Designing a minibinder against a VapC family toxin

The target is a type II toxin-antitoxin system VapC family toxin: MSAPAIPDGDSVLFDSVAFAYFLDPNPAYYLRAEELFGRIAAGRITGISSTLVLTELLVPYYQRGGGNAPALSATVRSYPKLEWVEVGASIAERAARLRATYNLRTPDAVHVATGLERHAGWFVTNDPRLRRVEREGIRVWLFDELAIPPT

The starting binder is: QNFLDDPDRVNEVFDRLIGLGKKGDLGAKVSRLLFLLFGLDGNDPATVDARIKKIKSILKDIKKRAEEAFGSTDEDVKAAEEFLAELEQ

The two are predicted to dock like this:
Amino acid sequence: MSAPAIPDGDSVLFDSVAFAYFLDPNPAYYLRAEELFGRIAAGRITGISSTLVLTELLVPYYQRGGGNAPALSATVRSYPKLEWVEVGASIAERAARLRATYNLRTPDAVHVATGLERHAGWFVTNDPRLRRVEREGIRVWLFDELAIPPT
Amino acid sequence: QNFLDDPDRVNEVFDRLIGLGKKGDLGAKVSRLLFLLFGLDGNDPATVDARIKKIKSILKDIKKRAEEAFGSTDEDVKAAEEFLAELEQ
């Protein structure tokens, strides 16, 4: 079975789970991420991520002394055609409303707010509780629901 | 493999490869390579060996394409050659 039915031309919000899967040695995870990121690089879908992802990814590397954190940051930020969105006041205010409405943790609220500000059609994540935000007009797809691409 | 134990070398190699990816329109291949390199950390020997083989294959392809575009004397092409030689040690 192929990757999720996200049409070419659509836009996809990613939280840090997508990048963590791309780094994972288990093919069940990295092949799923590689397939979606490959579509971004090819221009077939638009990828959107909050710069908050950098915070979430870099923590373990700083905990191990921090020497490789700049390289990981550069690797992630250099992925071709991926749109990085900074957390500005409008996103922060929307995140507060989302957190209050859906009882989200603040990082999740920021990710969702980011996607809504950029009119993302899809949010690919690993937290099934985030389906609650579909009422805002974004569709949630879980990584665990994706088929593992053939090698 | 202790590549990730030397952050100055890691940062140098990554900066060169990222630059090569941008100027050579090889960004997706370079990003895949760099993600695989970070996946070496903390893994068992059999997983590391298989991953290094894949890294070498991708790096050889990147180097070949970059040589065709920029020539063998290009500094970023030379850096890729040096890194490949390190991996084959």
């Amino acid at each position: 079975m192929s990757a999720p039915a996200i049409p070419d031309g659509d836009s996809v919000l990613f939280d840090s789970v997508a990048f963590a899967y791309f780094l994972d040695p288990n093919p069940a995870y990295y092949l799923r991420a590689e397939e979606l990121f490959g579509r971004i690089a090819a221009g077939r879908i638009t990828g959107i991520s909050s710069t908050l992802v950098l915070t979430e990814l870099l923590v373990p590397y700083y905990q191990r002394g921090g020497g490789n954190a700049p390289a990981l940051s550069a690797t992630v930020r250099s992925y071709p055609k991926l749109e990085w969105v900074e957390v500005g006041a409008s996103i922060a205010e929307r995140a507060a409303r989302l957190r209050a409405t859906y009882n989200l943790r603040t990082p999740d609220a920021v990710h969702v707010a980011t996607g809504l500000e950029r009119h993302a059609g899809w949010f690919v994540t690993n937290d099934p509780r985030l389906r609650r935000v579909e009422r805002e007009g974004i569709r949630v797809w879980l990584f665990d629901e994706l088929a593992i691409p053939p090698t | 493999q202790n590549f990730l134990d030397d952050p100055d070398r890691v940062n140098e190699v990554f900066d060169r490869l990222i630059g090569l990816g941008k100027k050579g329109d090889l960004g997706a291949k370079v990003s895949r390579l760099l993600f695989l390199l970070f996946g070496l950390d903390g893994n068992d020997p059999a997983t590391v060996d298989a991953r290094i083989k894949k890294i070498k294959s991708i790096l050889k392809d990147i180097k070949k394409r970059a040589e065709e575009a920029f020539g063998s004397t290009d500094e970023d092409v030379k850096a890729a050659e040096e890194f490949l030689a390190e991996l084959e040690q």

All structures and binding changes here are computed predictions, not measurements.

Trial 1. Problem: Briefly, what do L4F and V10I do to predicted binding? Solution: They impair it greatly. In the starting binder, loop residue Leu4 makes a backbone hydrogen bond to target Asn68, and Val10 in helix 1 grazes target Asn68 and Ala71. The variant has no reliable bound structure, so the cause is unclear. The starting design remains the current lead.

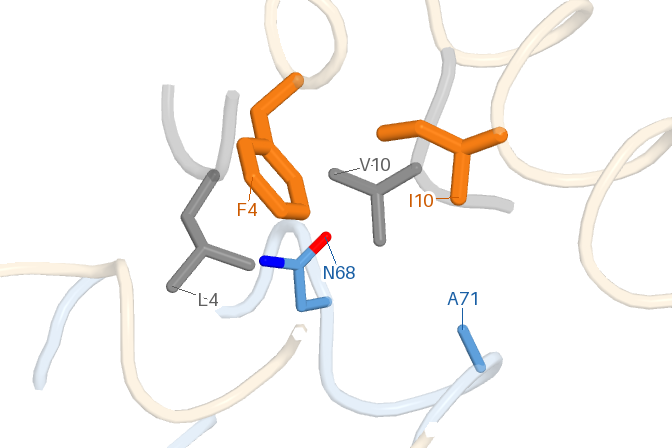
L4F and V10I near target Asn68 and Ala71, with old side chains gray, new ones orange and target residues blue. These views use one predicted model apiece and draw its polar contacts as dashes; the description keeps to bonds found in a majority of the models.

Trial 2. Problem: Which direction does predicted affinity move with F14I and A28E? Solution: Upward. Binder Ile14 rests against target Ala71, as the phenylalanine does before it. In helix 2, Glu28 packs against target Ala41, which the shorter alanine hardly reaches. Binder Phe35 gains target Phe19, binder Phe38 trades target Leu23 for Thr75, and binder Arg51 hydrogen-bonds to the target's Leu23 backbone. The fit may be closer, though neither replacement can be credited alone. Both enter the current lead.

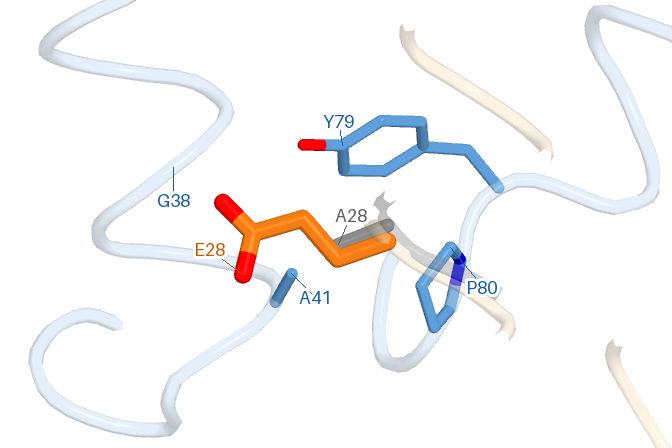
A28E beside target Gly38, Ala41, Tyr79 and Pro80.

Trial 3. Problem: Can you tell whether P7V with N43S improves or worsens modelled binding? Solution: It worsens it. Binder Val7 keeps the proline's contact with target Gly67, and loop position 43 has no steady partner either way. However, binder Asn11 loses its hydrogen bond to the target's Ala71 backbone, and binder Ile18 loses target Ser78, suggesting that helix 1 sits differently. Neither replacement is kept.

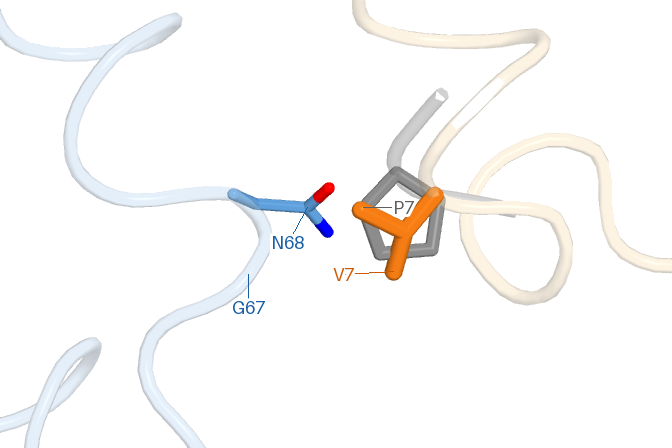
P7V beside target Gly67 and Asn68.

Trial 4. Problem: In short, how do G27F, L36M and F38H affect computed binding? Solution: They impair it severely, leaving no dependable pose. All lie in helix 2, where Gly27 skims target Pro80, Leu36 meets target Tyr30, and Phe38 nestles among target Tyr61, Ala71, Leu72 and Thr75. The more polar histidine may suit that largely hydrophobic patch poorly.

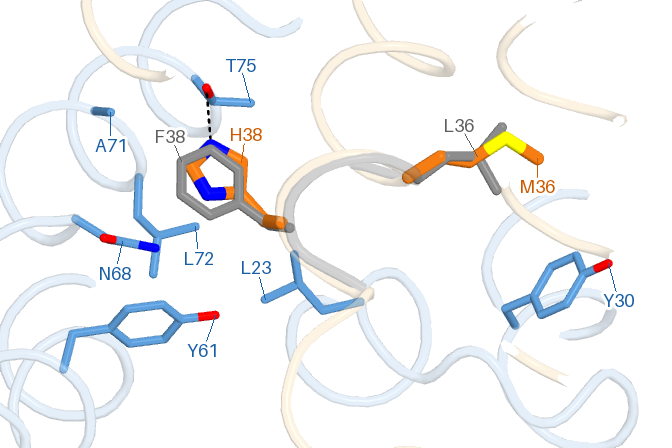
F38H and L36M with target Tyr30, Tyr61, Ala71 and Leu72.

Trial 5. Problem: Which way does expected affinity go with I18Q, S31M and F38I? Solution: Sharply downward. In the current lead, Ile18 lies against target Ala74 and Ser78, and Ser31 against target Tyr79. The variant cannot be placed reliably. Glutamine adds polarity, methionine adds bulk, and isoleucine lacks the broad ring of binder Phe38; any of these could spoil the fit.

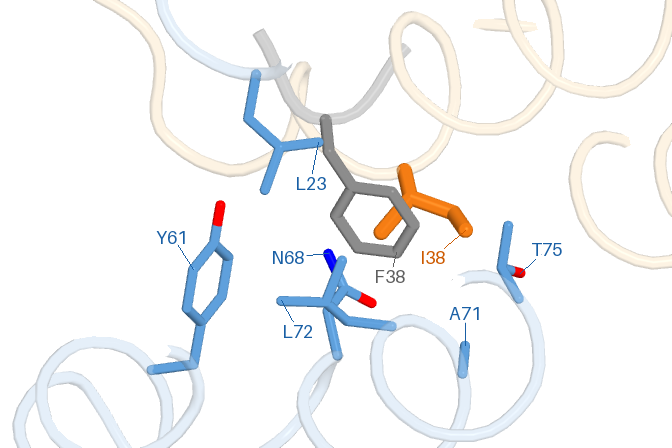
F38I among target Leu23, Tyr61, Ala71, Leu72 and Thr75.

Trial 6. Problem: Do E28W and R32Y improve or worsen predicted binding? Solution: They worsen it greatly, and no convincing complex emerges. Binder Glu28 normally touches target Ala41, while binder Arg32 forms a salt bridge with target Glu34. Tyrosine cannot supply that charge, and large rings one helical turn apart may crowd the surface.

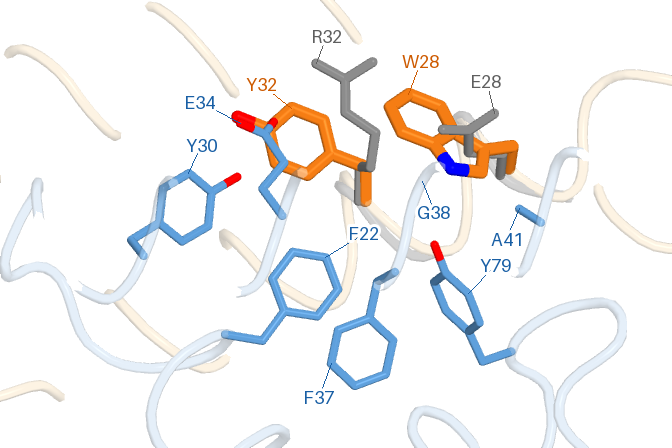
E28W and R32Y, laid onto the earlier design's pose, near target Phe22, Glu34 and Ala41.

Trial 7. Problem: Briefly, what do L4A, F38T and G39K mean for modelled binding? Solution: A large loss, with the pose uncertain. Alanine could in principle keep binder Leu4's backbone bond to target Asn68. Threonine, however, offers much less packing surface than binder Phe38, and lysine may not fit where binder Gly39 passes close to target Leu23 and Pro25.

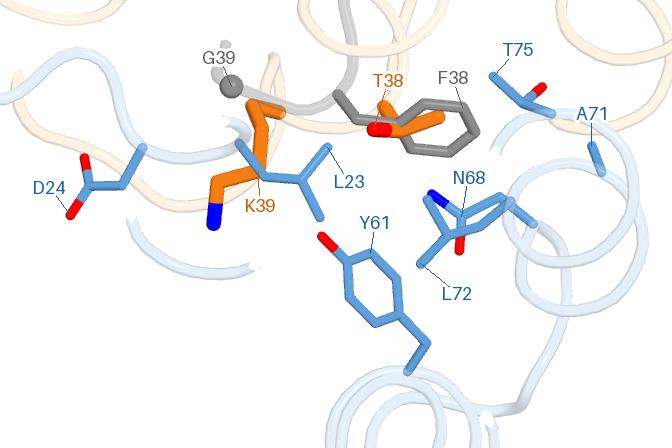
F38T and G39K with target Leu23, Asp24, Tyr61 and Leu72.

Trial 8. Problem: Where does computed affinity move with I14Y and D41E? Solution: Far downward. Binder Ile14 sits against target Ala71, and Asp41 in the binder's loop only brushes target Arg64. Both replacements are larger, though glutamate preserves the charge. Without a trustworthy new pose, the contacts do not explain the loss.

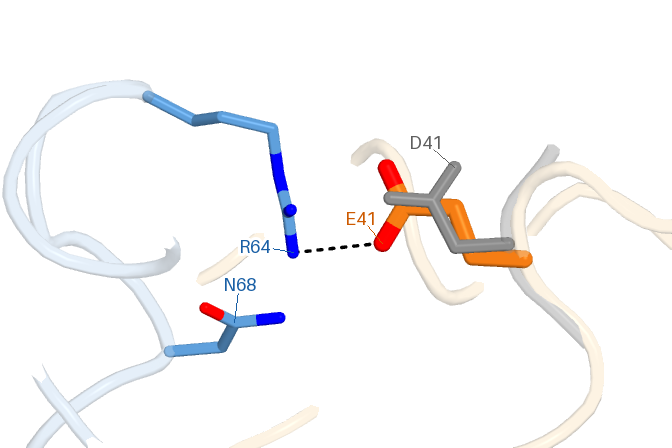
D41E near target Arg64 and Asn68.

Trial 9. Problem: Is predicted binding better or worse with I18M, R32D and R51L? Solution: Much worse. Binder Met18 still meets target Ala74 and Ser78, but binder Asp32 puts a negative charge beside target Glu34, probably turning attraction into repulsion. In helix 3, Leu51 still touches target Pro25 but lacks the arginine's hydrogen bonds to the target backbone at Leu23 and Asp24. Binder Asn11 also loses its bond to target Ala71, and binder Phe35 its contact with target Phe19.

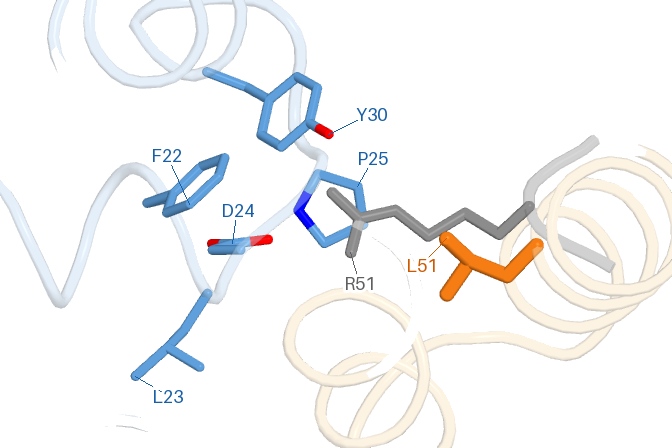
R51L near target Leu23, Asp24 and Pro25.

Trial 10. Problem: In brief, what do R32N, L34M and F35Y do to expected binding? Solution: They improve it. Binder Asn32 gives up the salt bridge and only grazes target Phe22, Glu34 and Tyr79. Binder Met34 keeps target Thr75, and binder Tyr35 keeps target Phe22, Leu23, Thr75 and Val76 while losing Phe19. Elsewhere, binder Asn11 gains a hydrogen bond to the target's Gly67 backbone, and binder Phe38 regains target Leu23, though binder Arg51 loses its bond there. The gains may outweigh the losses, but no single replacement is isolated. All three join the current lead.

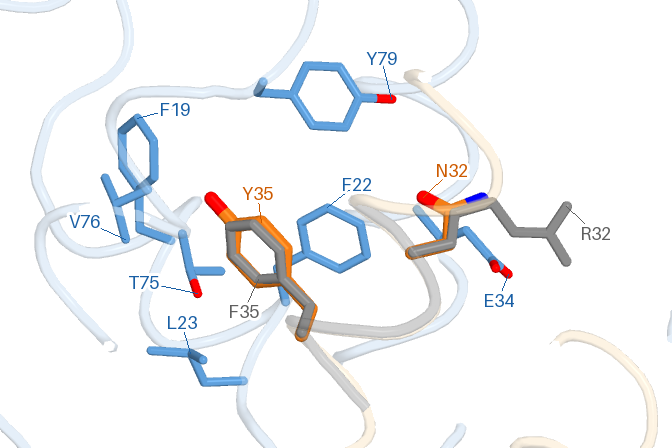
F35Y and R32N with target Phe22, Leu23, Glu34, Thr75 and Val76.

Trial 11. Problem: Which direction does modelled affinity take with E28N and N32D? Solution: Steeply downward, with no credible docking. Shortening binder Glu28 may cost its contact with target Ala41. Aspartate is about the size of binder Asn32, so its charge near target Glu34 is another plausible cause.

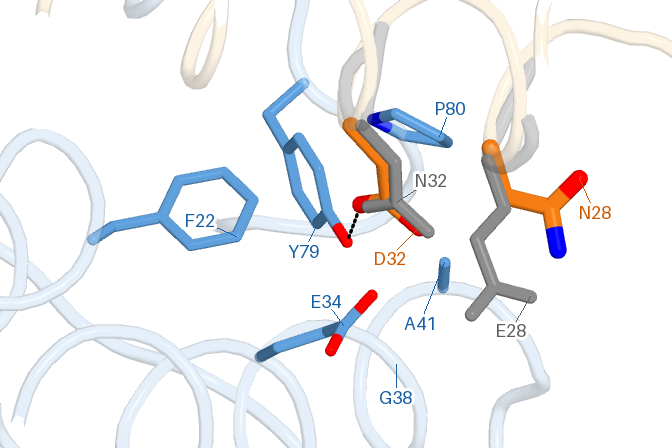
E28N and N32D near target Glu34, Ala41 and Tyr79.

Trial 12. Problem: Can you tell whether L4G, N11W and I18D help or hurt predicted binding? Solution: They hurt it badly, leaving the complex unresolved. Tryptophan is unlikely to reproduce binder Asn11's hydrogen bonds to the target backbone at Gly67 and Ala71. Aspartate brings charge where binder Ile18 packs against target Ala74 and Ser78, and glycine may loosen the binder's opening loop.

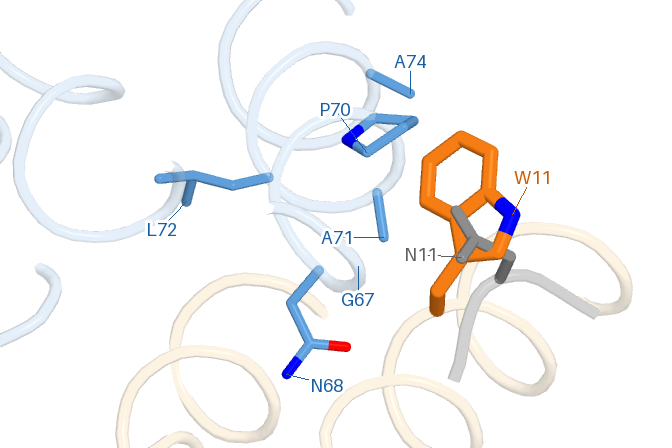
N11W, laid onto the earlier design's pose, near target Gly67, Asn68 and Ala71.

Trial 13. Problem: Briefly, how does computed binding respond to N32E and N43K? Solution: It suffers heavily, and no reliable pose remains. Replacing neutral binder Asn32 with glutamate again risks repelling target Glu34. Lysine may also disturb the binder loop where Asn43 now rests on target Pro25.

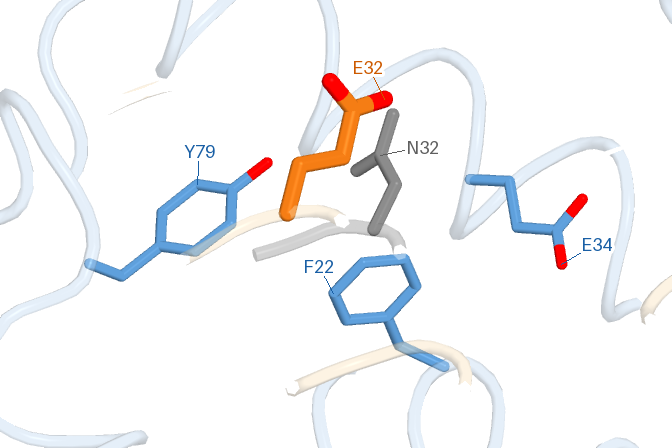
N32E beside target Phe22, Glu34 and Tyr79.

Trial 14. Problem: Which way does predicted affinity shift with N11T, E28Y and L36M? Solution: Far downward, with the binder's placement in doubt. Threonine may be too short to make binder Asn11's bonds to the target backbone. The other replacements alter side chains that pack against target Ala41 and Tyr30, so the blame cannot be assigned.

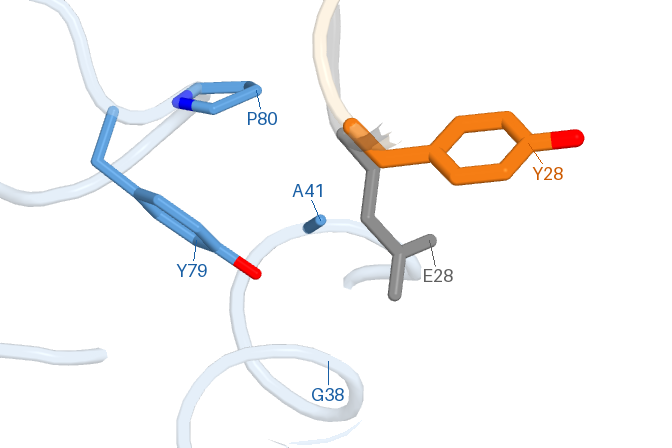
E28Y, laid onto the earlier design's pose, near target Gly38, Ala41 and Pro80.

Trial 15. Problem: Do Y35L, F38S and D41R strengthen or weaken modelled binding? Solution: They weaken it greatly, and no clear interface is found. Binder Tyr35 and Phe38 together cover target Phe22, Leu23, Tyr61, Ala71, Leu72, Thr75 and Val76, so removing both rings probably strips away the central packing. Binder Arg41 could also repel target Arg64.

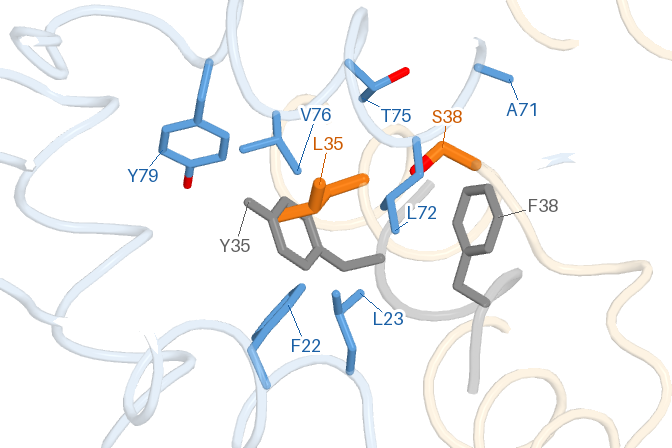
Y35L and F38S with target Phe22, Leu23, Leu72 and Val76.

Trial 16. Problem: In short, what do L4K and N32F do to expected binding? Solution: They impair it severely. Binder Leu4 bonds to target Asn68 through the backbone, and binder Asn32 makes only glancing contact, so the old contacts explain little. The variant has no dependable pose, but phenylalanine may be too bulky or nonpolar beside target Glu34.

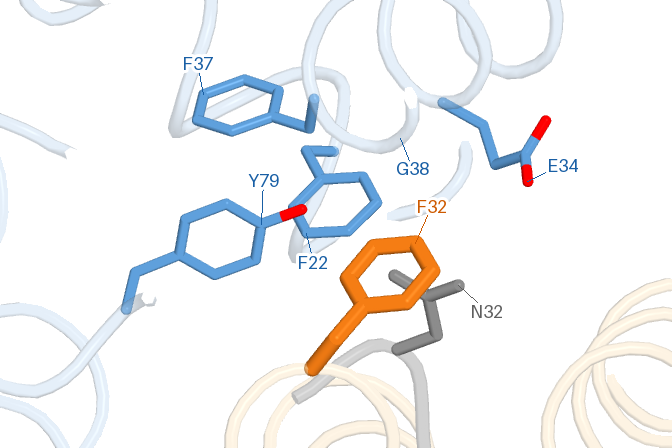
N32F near target Phe22, Glu34, Phe37 and Tyr79.

Trial 17. Problem: Where does computed affinity go with E12A, I14F and I18K? Solution: Sharply downward, without a convincing complex. Binder Glu12 has no steady target partner, and Phe14 packs against target Ala71 in the starting binder. Suspicion therefore falls on charged binder Lys18 facing target Ala74 and Ser78, although it is not tested alone.

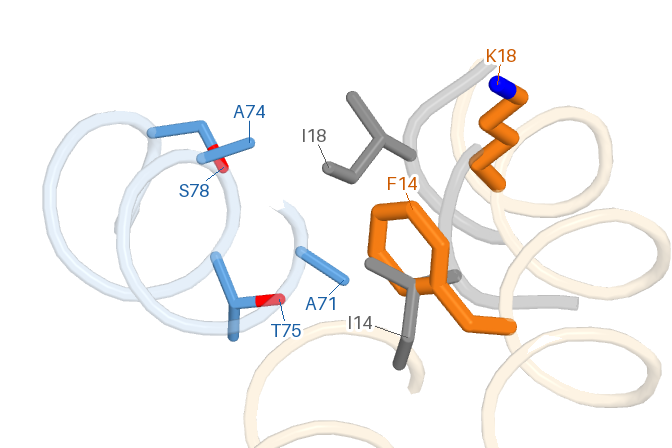
I14F and I18K near target Ala71, Ala74, Thr75 and Ser78.

The best design overall comes from trial 10 and carries F14I, A28E, R32N, L34M and F35Y. It is predicted to bind far better than the start, with a confidently modelled interface.

Its sequence is: QNFLDDPDRVNEVIDRLIGLGKKGDLGEKVSNLMYLLFGLDGNDPATVDARIKKIKSILKDIKKRAEEAFGSTDEDVKAAEEFLAELEQ

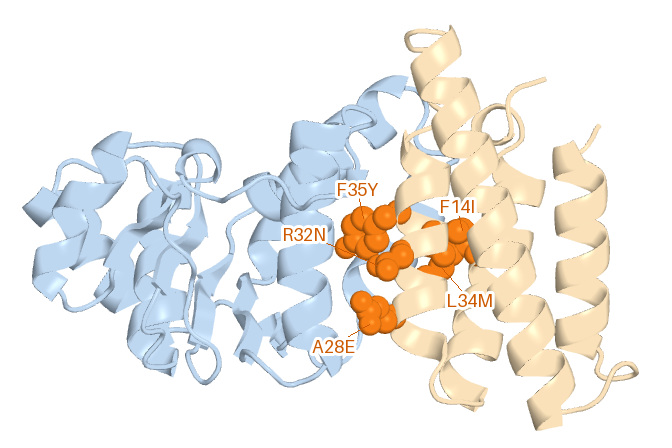
The final complex, with the target pale blue, the binder pale orange and side chains that differ from the start as orange spheres.

The predictions favor aromatic side chains at binder positions 35 and 38, covering the target's hydrophobic surface around Phe22, Leu23, Tyr61, Leu72 and Val76. Along the same helix, binder Glu28, Ser31, Met34 and Leu36 meet target Ala41, Tyr79, Thr75 and Tyr30, respectively. In helix 1, the favored residues are Pro7 against target Gly67, Asn11 for hydrogen bonds to the target backbone, and nonpolar isoleucines at 14 and 18. At the edges, binder Leu4 bonds to target Asn68, binder Asn43 and Arg51 rest on target Pro25, that arginine bonds to the target's Asp24 backbone, and binder Lys54 forms a salt bridge with target Glu34. Binder position 32 needs no salt bridge and does well as a small, neutral, polar residue.

The predictions disfavor acidic or aromatic residues at binder position 32, large rings at 28, polar or charged residues at 18, and the loss of Asn11 or Phe38. Because every trial combines replacements, these preferences for individual positions remain inferences.